# Substitutions in a minibinder against an Ignavibacteria antitoxin

The target is the antitoxin subunit of a toxin-antitoxin system from unclassified Ignavibacteria.

Target sequence: MSKEIIAEKIDLILESISIIHERMSKINSADQFVSSPFGIMLLDSIVIRLQIIGEQTKGIDKLDKLLLPKFPSVEWNKIMRLRDLISHHYEDIDYEDIDYEIVFQICKNELPRLTNELQKIKLELRDT

Starting binder: MLTQAELRAQRRADIEAAYDPETGRFRPSYTPERFAAFVERLREQFGPSLPINEVFRRVARELRAAGRPDLALALTDRLMDYYLERQSR

Every structure and every effect on binding described here is a computed prediction, not a measurement.

## Binder helices 3 and 4

Do Tyr83Trp and Leu84Tyr leave predicted binding better or worse than the starting design's?

Result: Neither; it looks about equal, so the start remains the running best. On helix 4, Trp83 keeps the contact with the target's Met41 and adds Phe38, while Tyr84 keeps the target's Lys26 but gives up Phe38. The gain and loss may cancel.

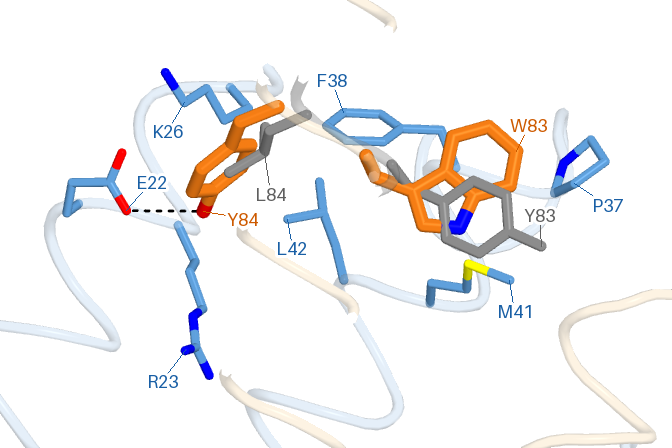
Tyr83Trp and Leu84Tyr near the target's Lys26, Phe38 and Met41, with old side chains gray, new ones orange and target residues blue. The close-ups each come from a single predicted structure, whose polar contacts are dashed; a bond that most other predictions lack is treated as absent in the text.

With Arg57Met and Ala72Gly, is the binder predicted to be stronger or weaker?

Result: Weaker, and the pair is dropped. Arg57, on helix 3, forms a salt bridge with the target's Asp44, which uncharged methionine cannot do. Ala72 has no steady contact, but glycine could loosen helix 4. The variant cannot be placed reliably, and either substitution may be responsible.

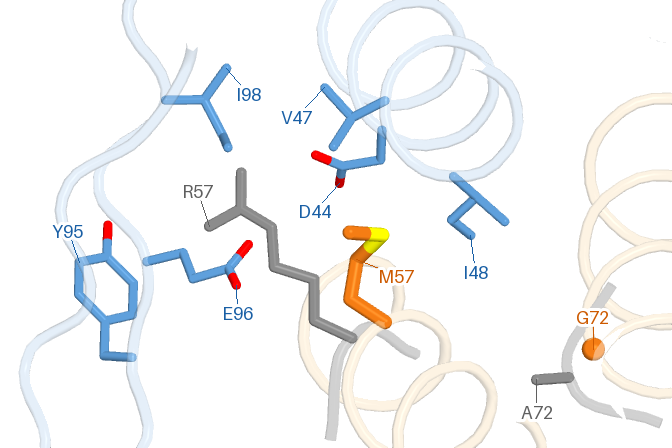
Arg57Met and Ala72Gly with the target's Asp44, Ile48 and Tyr95.

Is the Tyr83His variant worth pursuing for binding?

Result: No, it is predicted to bind worse. Tyr83 rests against the target's Met41, and the smaller, more polar histidine may cover that greasy side chain less well. This is tentative, since the variant's position on the target is uncertain.

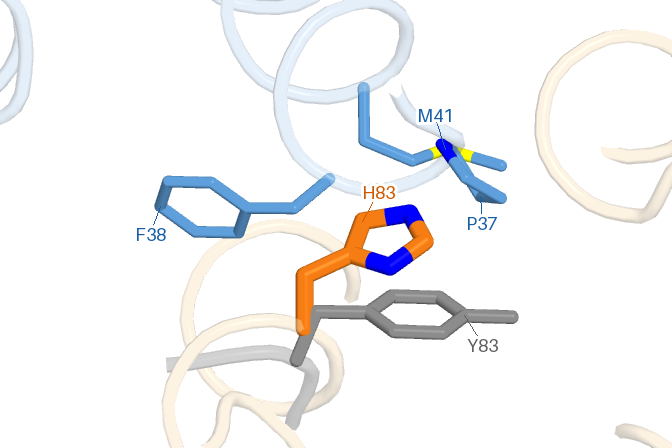
Tyr83His laid onto the earlier design's pose, beside the target's Pro37, Phe38 and Met41.

Are Arg58Leu and Arg64Glu likely to strengthen binding?

Result: No, the prediction is weaker binding, and both arginines stay. On helix 3, Arg58 only grazes the target's Ile93 and Asp94, and Arg64 its Ile48 and Gln51. Such light contacts explain little, and no dependable pose emerges. Losing positive charge near an acidic target loop may contribute.

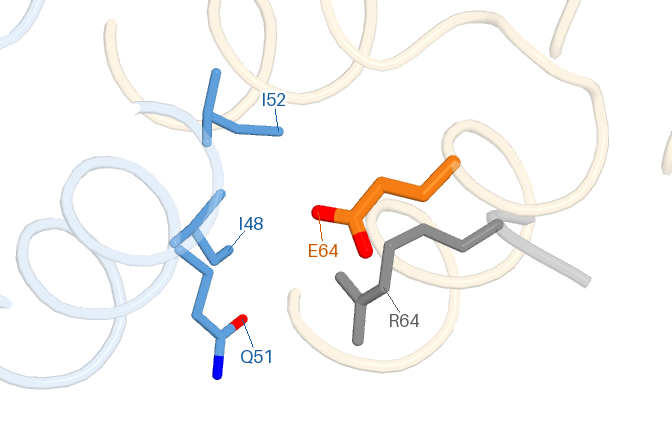
Arg64Glu near the target's Ile48, Gln51 and Ile52.

## Around the target's Met41 and Asp44

Does Asn53Tyr make a better binder in the prediction?

Result: Yes, it does, and it becomes the running best. Asn53, on helix 3, lies against the target's Ile40 and Met41. Tyrosine keeps both and reaches Pro37, so a broad ring seems to suit this nonpolar patch better than a small amide.

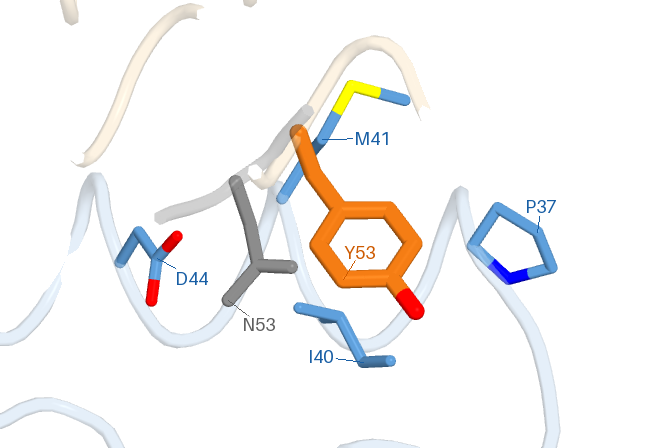
Asn53Tyr beside the target's Pro37, Ile40 and Met41.

Do Arg57Glu and Gln87Ser leave predicted binding better or worse than the running best?

Result: Far worse, so neither is kept. Arg57 pairs with the target's Asp44 and leans on Tyr95, while Gln87, on helix 4, touches its Phe38. Glutamate would face a like charge and serine has less reach. With no trustworthy pose, their effects cannot be separated.

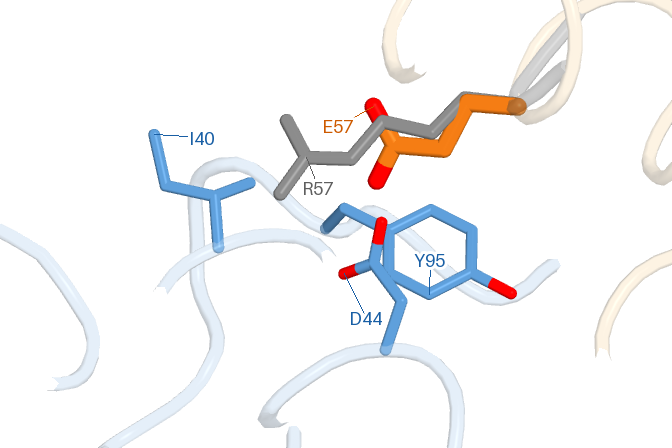
Arg57Glu laid onto the earlier design's pose, near the target's Ile40, Asp44 and Tyr95.

With Pro69Ala, is the binder predicted to be stronger or weaker?

Result: Neither; it is comparable, and proline stays. Neither residue makes a steady target contact from this spot on helix 4, which fits the lack of effect.

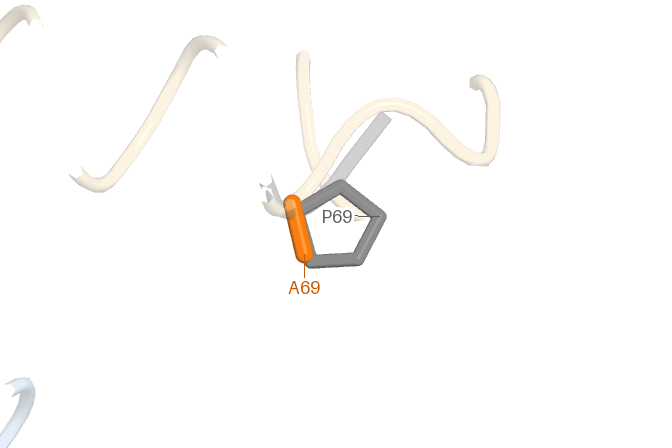
Pro69Ala, with no target residue close enough to be drawn.

Is the Leu79Gly variant worth pursuing for binding?

Result: Yes, it is predicted to bind better and becomes the running best. Leu79, on helix 4, presses against the target's Met41. Glycine hardly reaches it, but the binder's Phe56 now makes that contact. Glycine usually destabilizes a helix, so the benefit may come from making room around Met41.

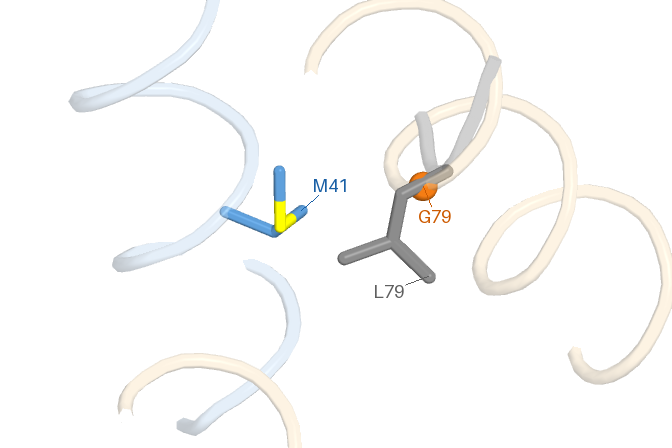
Leu79Gly beside the target's Met41.

Are Arg57Asp and Asp77Pro likely to strengthen binding?

Result: No, they are predicted to weaken it greatly and are discarded. Arg57 forms a salt bridge with the target's Asp44, and Asp77 with its Arg23 and Arg49. The substitutions remove those pairings, and proline may also distort helix 4. No convincing arrangement of the complex is found.

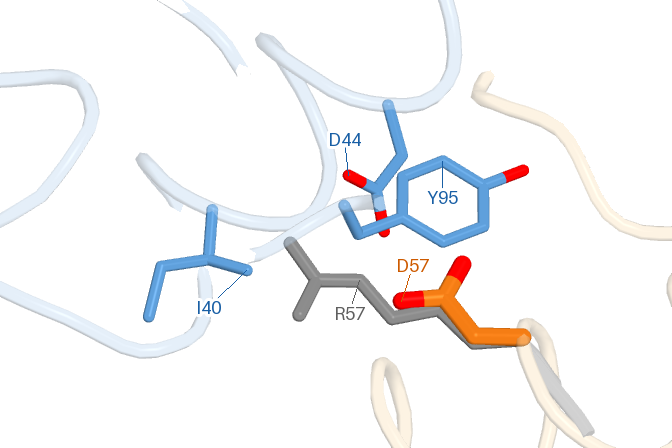
Arg57Asp laid onto the earlier design's pose, near the target's Ile40, Asp44 and Tyr95.

Does Tyr83Phe make a better binder in the prediction?

Result: No, a worse one, so tyrosine stays. Both rings lie against the target's Pro37, Phe38 and Met41, and the binder's Tyr53 even gains contact with Met41. The contacts do not explain the decline, although the only chemical change is the lost hydroxyl.

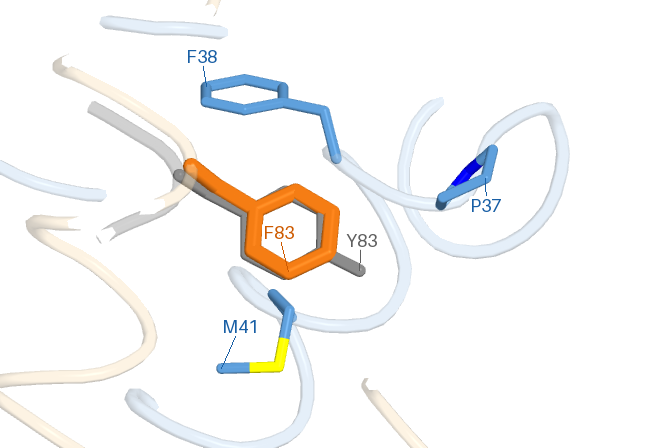
Tyr83Phe against the target's Pro37, Phe38 and Met41.

Does Phe56Ile leave predicted binding better or worse than the running best?

Result: Far better, and it is the new running best. Both side chains meet the target's Met41 from helix 3, so the contacts alone do not account for the gain. As with Leu79Gly, less bulk here may let the helices settle more comfortably.

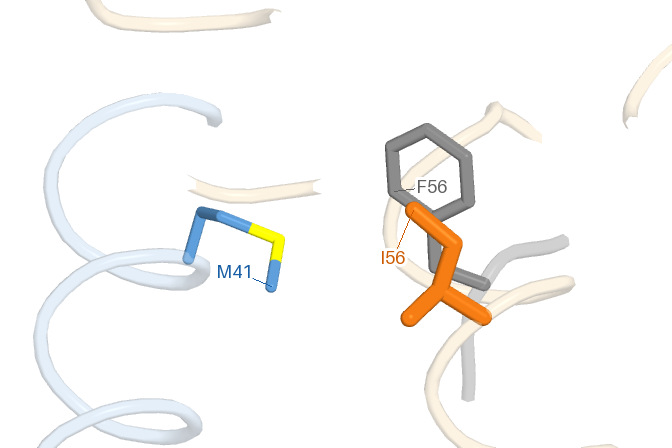
Phe56Ile beside the target's Met41.

## The target's Ile48, Arg49 and nearby loop

With Arg61Phe and Arg64Ala, is the binder predicted to be stronger or weaker?

Result: Stronger, and both are carried forward. On helix 3, Arg61 hydrogen-bonds to the backbone of the target's Tyr90, and Arg64 to its Gln51. Phe61 instead nestles among the target's Asp44, Ile48, Ile86 and Tyr95, while Ala64 only brushes Gln51. Contact with the target's Ile48 and Ile52 also shifts from the binder's Thr76 and Leu73 to its Ala72 and Pro69. Burying the ring may outweigh the lost hydrogen bonds, though neither substitution is tested alone.

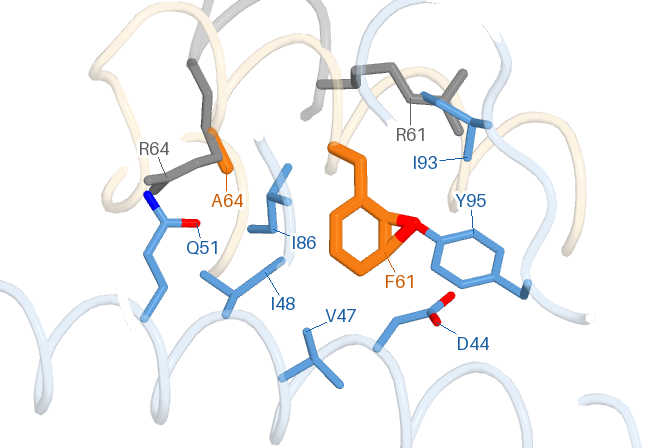
Arg61Phe and Arg64Ala among the target's Asp44, Ile48, Gln51, Ile86 and Tyr95.

Is the variant with Ala60Trp, Leu73Asp and Gly79Phe worth pursuing for binding?

Result: No, it is predicted to bind far worse, with no settled pose. Ala60 and Gly79 sit just within reach of the target's Ile48 and Met41, respectively, where large rings could clash. Leu73 lies against the target's Ile48 and Arg49, and aspartate would remove that nonpolar cover. Any of these could contribute.

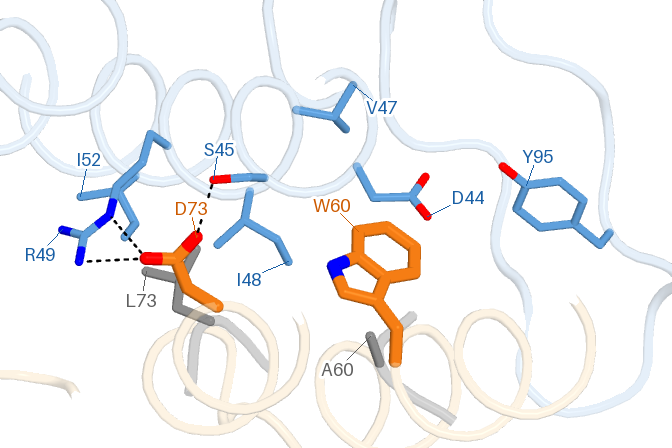
Ala60Trp and Leu73Asp near the target's Asp44, Ile48 and Arg49.

Is Ala60Val likely to strengthen binding?

Result: No, it is predicted to be neutral, and alanine stays. Valine, like alanine, only skims the target's Ile48. Nearby changes may offset one another: the binder's Arg57 and Thr76 gain contact with the target's Ile40 and Asp44, while Ala72 loses Ile48 and Asp77 loses its salt bridge to Arg49.

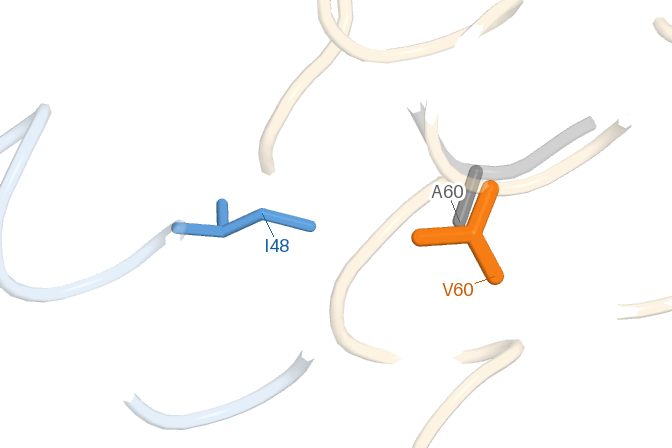
Ala60Val beside the target's Ile48.

Do Glu62Arg, Asp77Glu and Tyr82Glu make a better binder in the prediction?

Result: Yes, and together they give the new running best. Glu62, on helix 3, scarcely meets the target's Ile93, whereas Arg62 forms a salt bridge with its Glu91, lies against Tyr90 and hydrogen-bonds to that residue's backbone. Glu77 preserves the salt bridges to the target's Arg23 and Arg49 and the hydrogen bond to Ser45. Position 82 has no steady contact either way. Elsewhere, the binder's Ala64 and Pro69 engage the target's Gln51, and Tyr53 takes over from Ile56 against Met41. The new loop contacts are a plausible cause, but no variant isolates them.

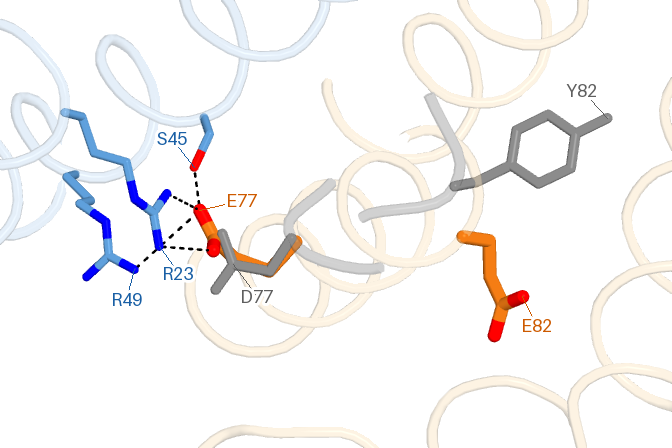
Asp77Glu and Tyr82Glu, with the target's Arg23, Ser45 and Arg49.

## Around the target's Phe38 and Ile52

Do Leu73Glu, Met80Trp and Tyr83Arg leave predicted binding better or worse than the running best?

Result: Far worse, and none is kept. Glu73 gains a salt bridge with the target's Arg49 but abandons Ile48. Trp80 keeps methionine's contacts with the target's Phe38, Met41 and Leu42 and adds Lys26. The binder's Arg83 loses tyrosine's hold on Pro37, Phe38 and Met41, and its Leu84 also leaves Phe38. Lost nonpolar packing may outweigh the additions.

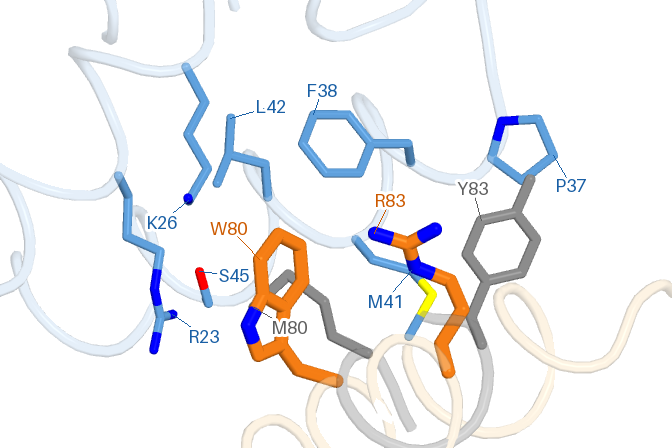
Met80Trp and Tyr83Arg near the target's Lys26, Pro37, Phe38, Met41 and Leu42.

With Leu84Ile, is the binder predicted to be stronger or weaker?

Result: Neither; it is comparable, and leucine stays. Both isomers rest on the target's Phe38, which seems indifferent to their branching.

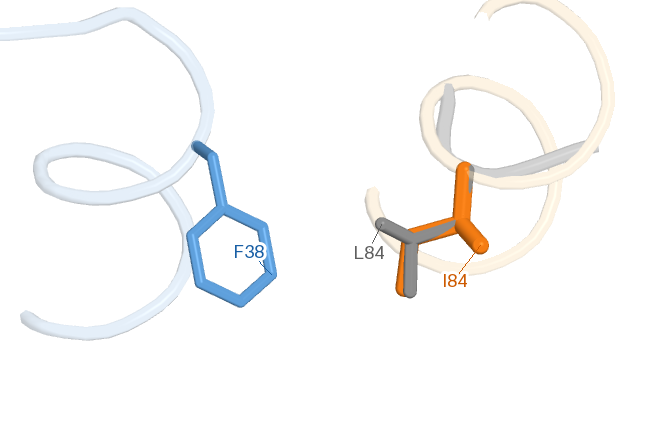
Leu84Ile beside the target's Phe38.

Is the variant with Tyr53Phe, Ala66Tyr and Pro69Ile worth pursuing for binding?

Result: No, it is predicted to bind far worse. Phe53 still covers the target's Pro37, Ile40 and Met41, Ile69 still meets its Gln51 and Ile52, and position 66 has no steady contact before or after. The binder's Met80 even gains contact with the target's Arg23, so the contacts leave the loss unexplained.

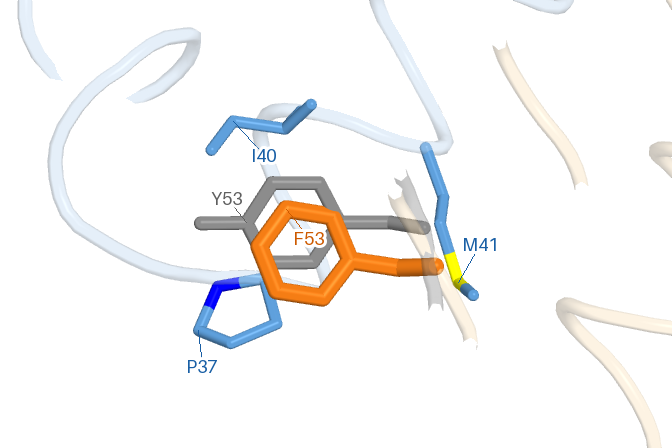
Tyr53Phe against the target's Pro37, Ile40 and Met41.

## What this target wants from a binder

The best design overall carries Asn53Tyr, Phe56Ile, Arg61Phe, Glu62Arg, Arg64Ala, Asp77Glu, Leu79Gly and Tyr82Glu. It is predicted to bind far better than the start, with a confidently modelled interface.

Final binder: MLTQAELRAQRRADIEAAYDPETGRFRPSYTPERFAAFVERLREQFGPSLPIYEVIRRVAFRLAAAGRPDLALALTERGMDEYLERQSR

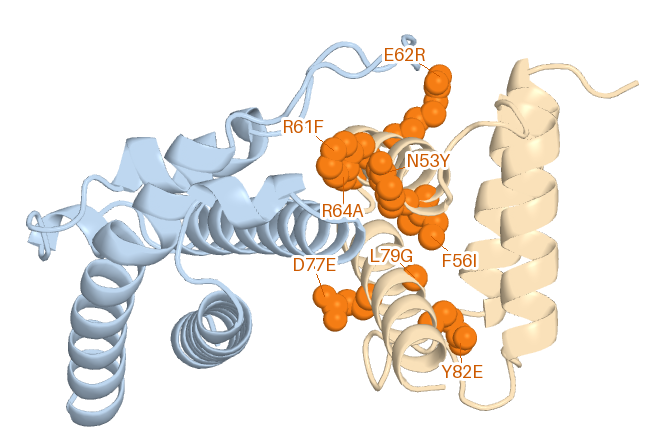
The whole final complex, with the target pale blue, the binder pale orange and side chains that differ from the start as orange spheres.

The predictions favor covering the target's nonpolar patch from Pro37 to Leu42 with the binder's Tyr53, Met80, Tyr83 and Leu84. Position 83 prefers tyrosine to histidine or phenylalanine, while 84 accepts isoleucine. Beside the target's Met41, reduced bulk is favored: isoleucine at binder position 56 and glycine at 79.

Around the target's Ile48, the favored design places the binder's Phe61, Ala72 and Leu73, with a small residue at 60. The binder's Pro69 and Ala64 meet the target's Gln51.

The predictions also favor matched charges: the binder's Arg57 against the target's Asp44, Arg62 against Glu91, and an acidic residue at 77 between the target's Arg23 and Arg49. They argue against removing Arg57, putting proline at 77, placing charges at 73 or 83, and adding large rings at 60 or 79, although each of these warnings rests on variants with several substitutions.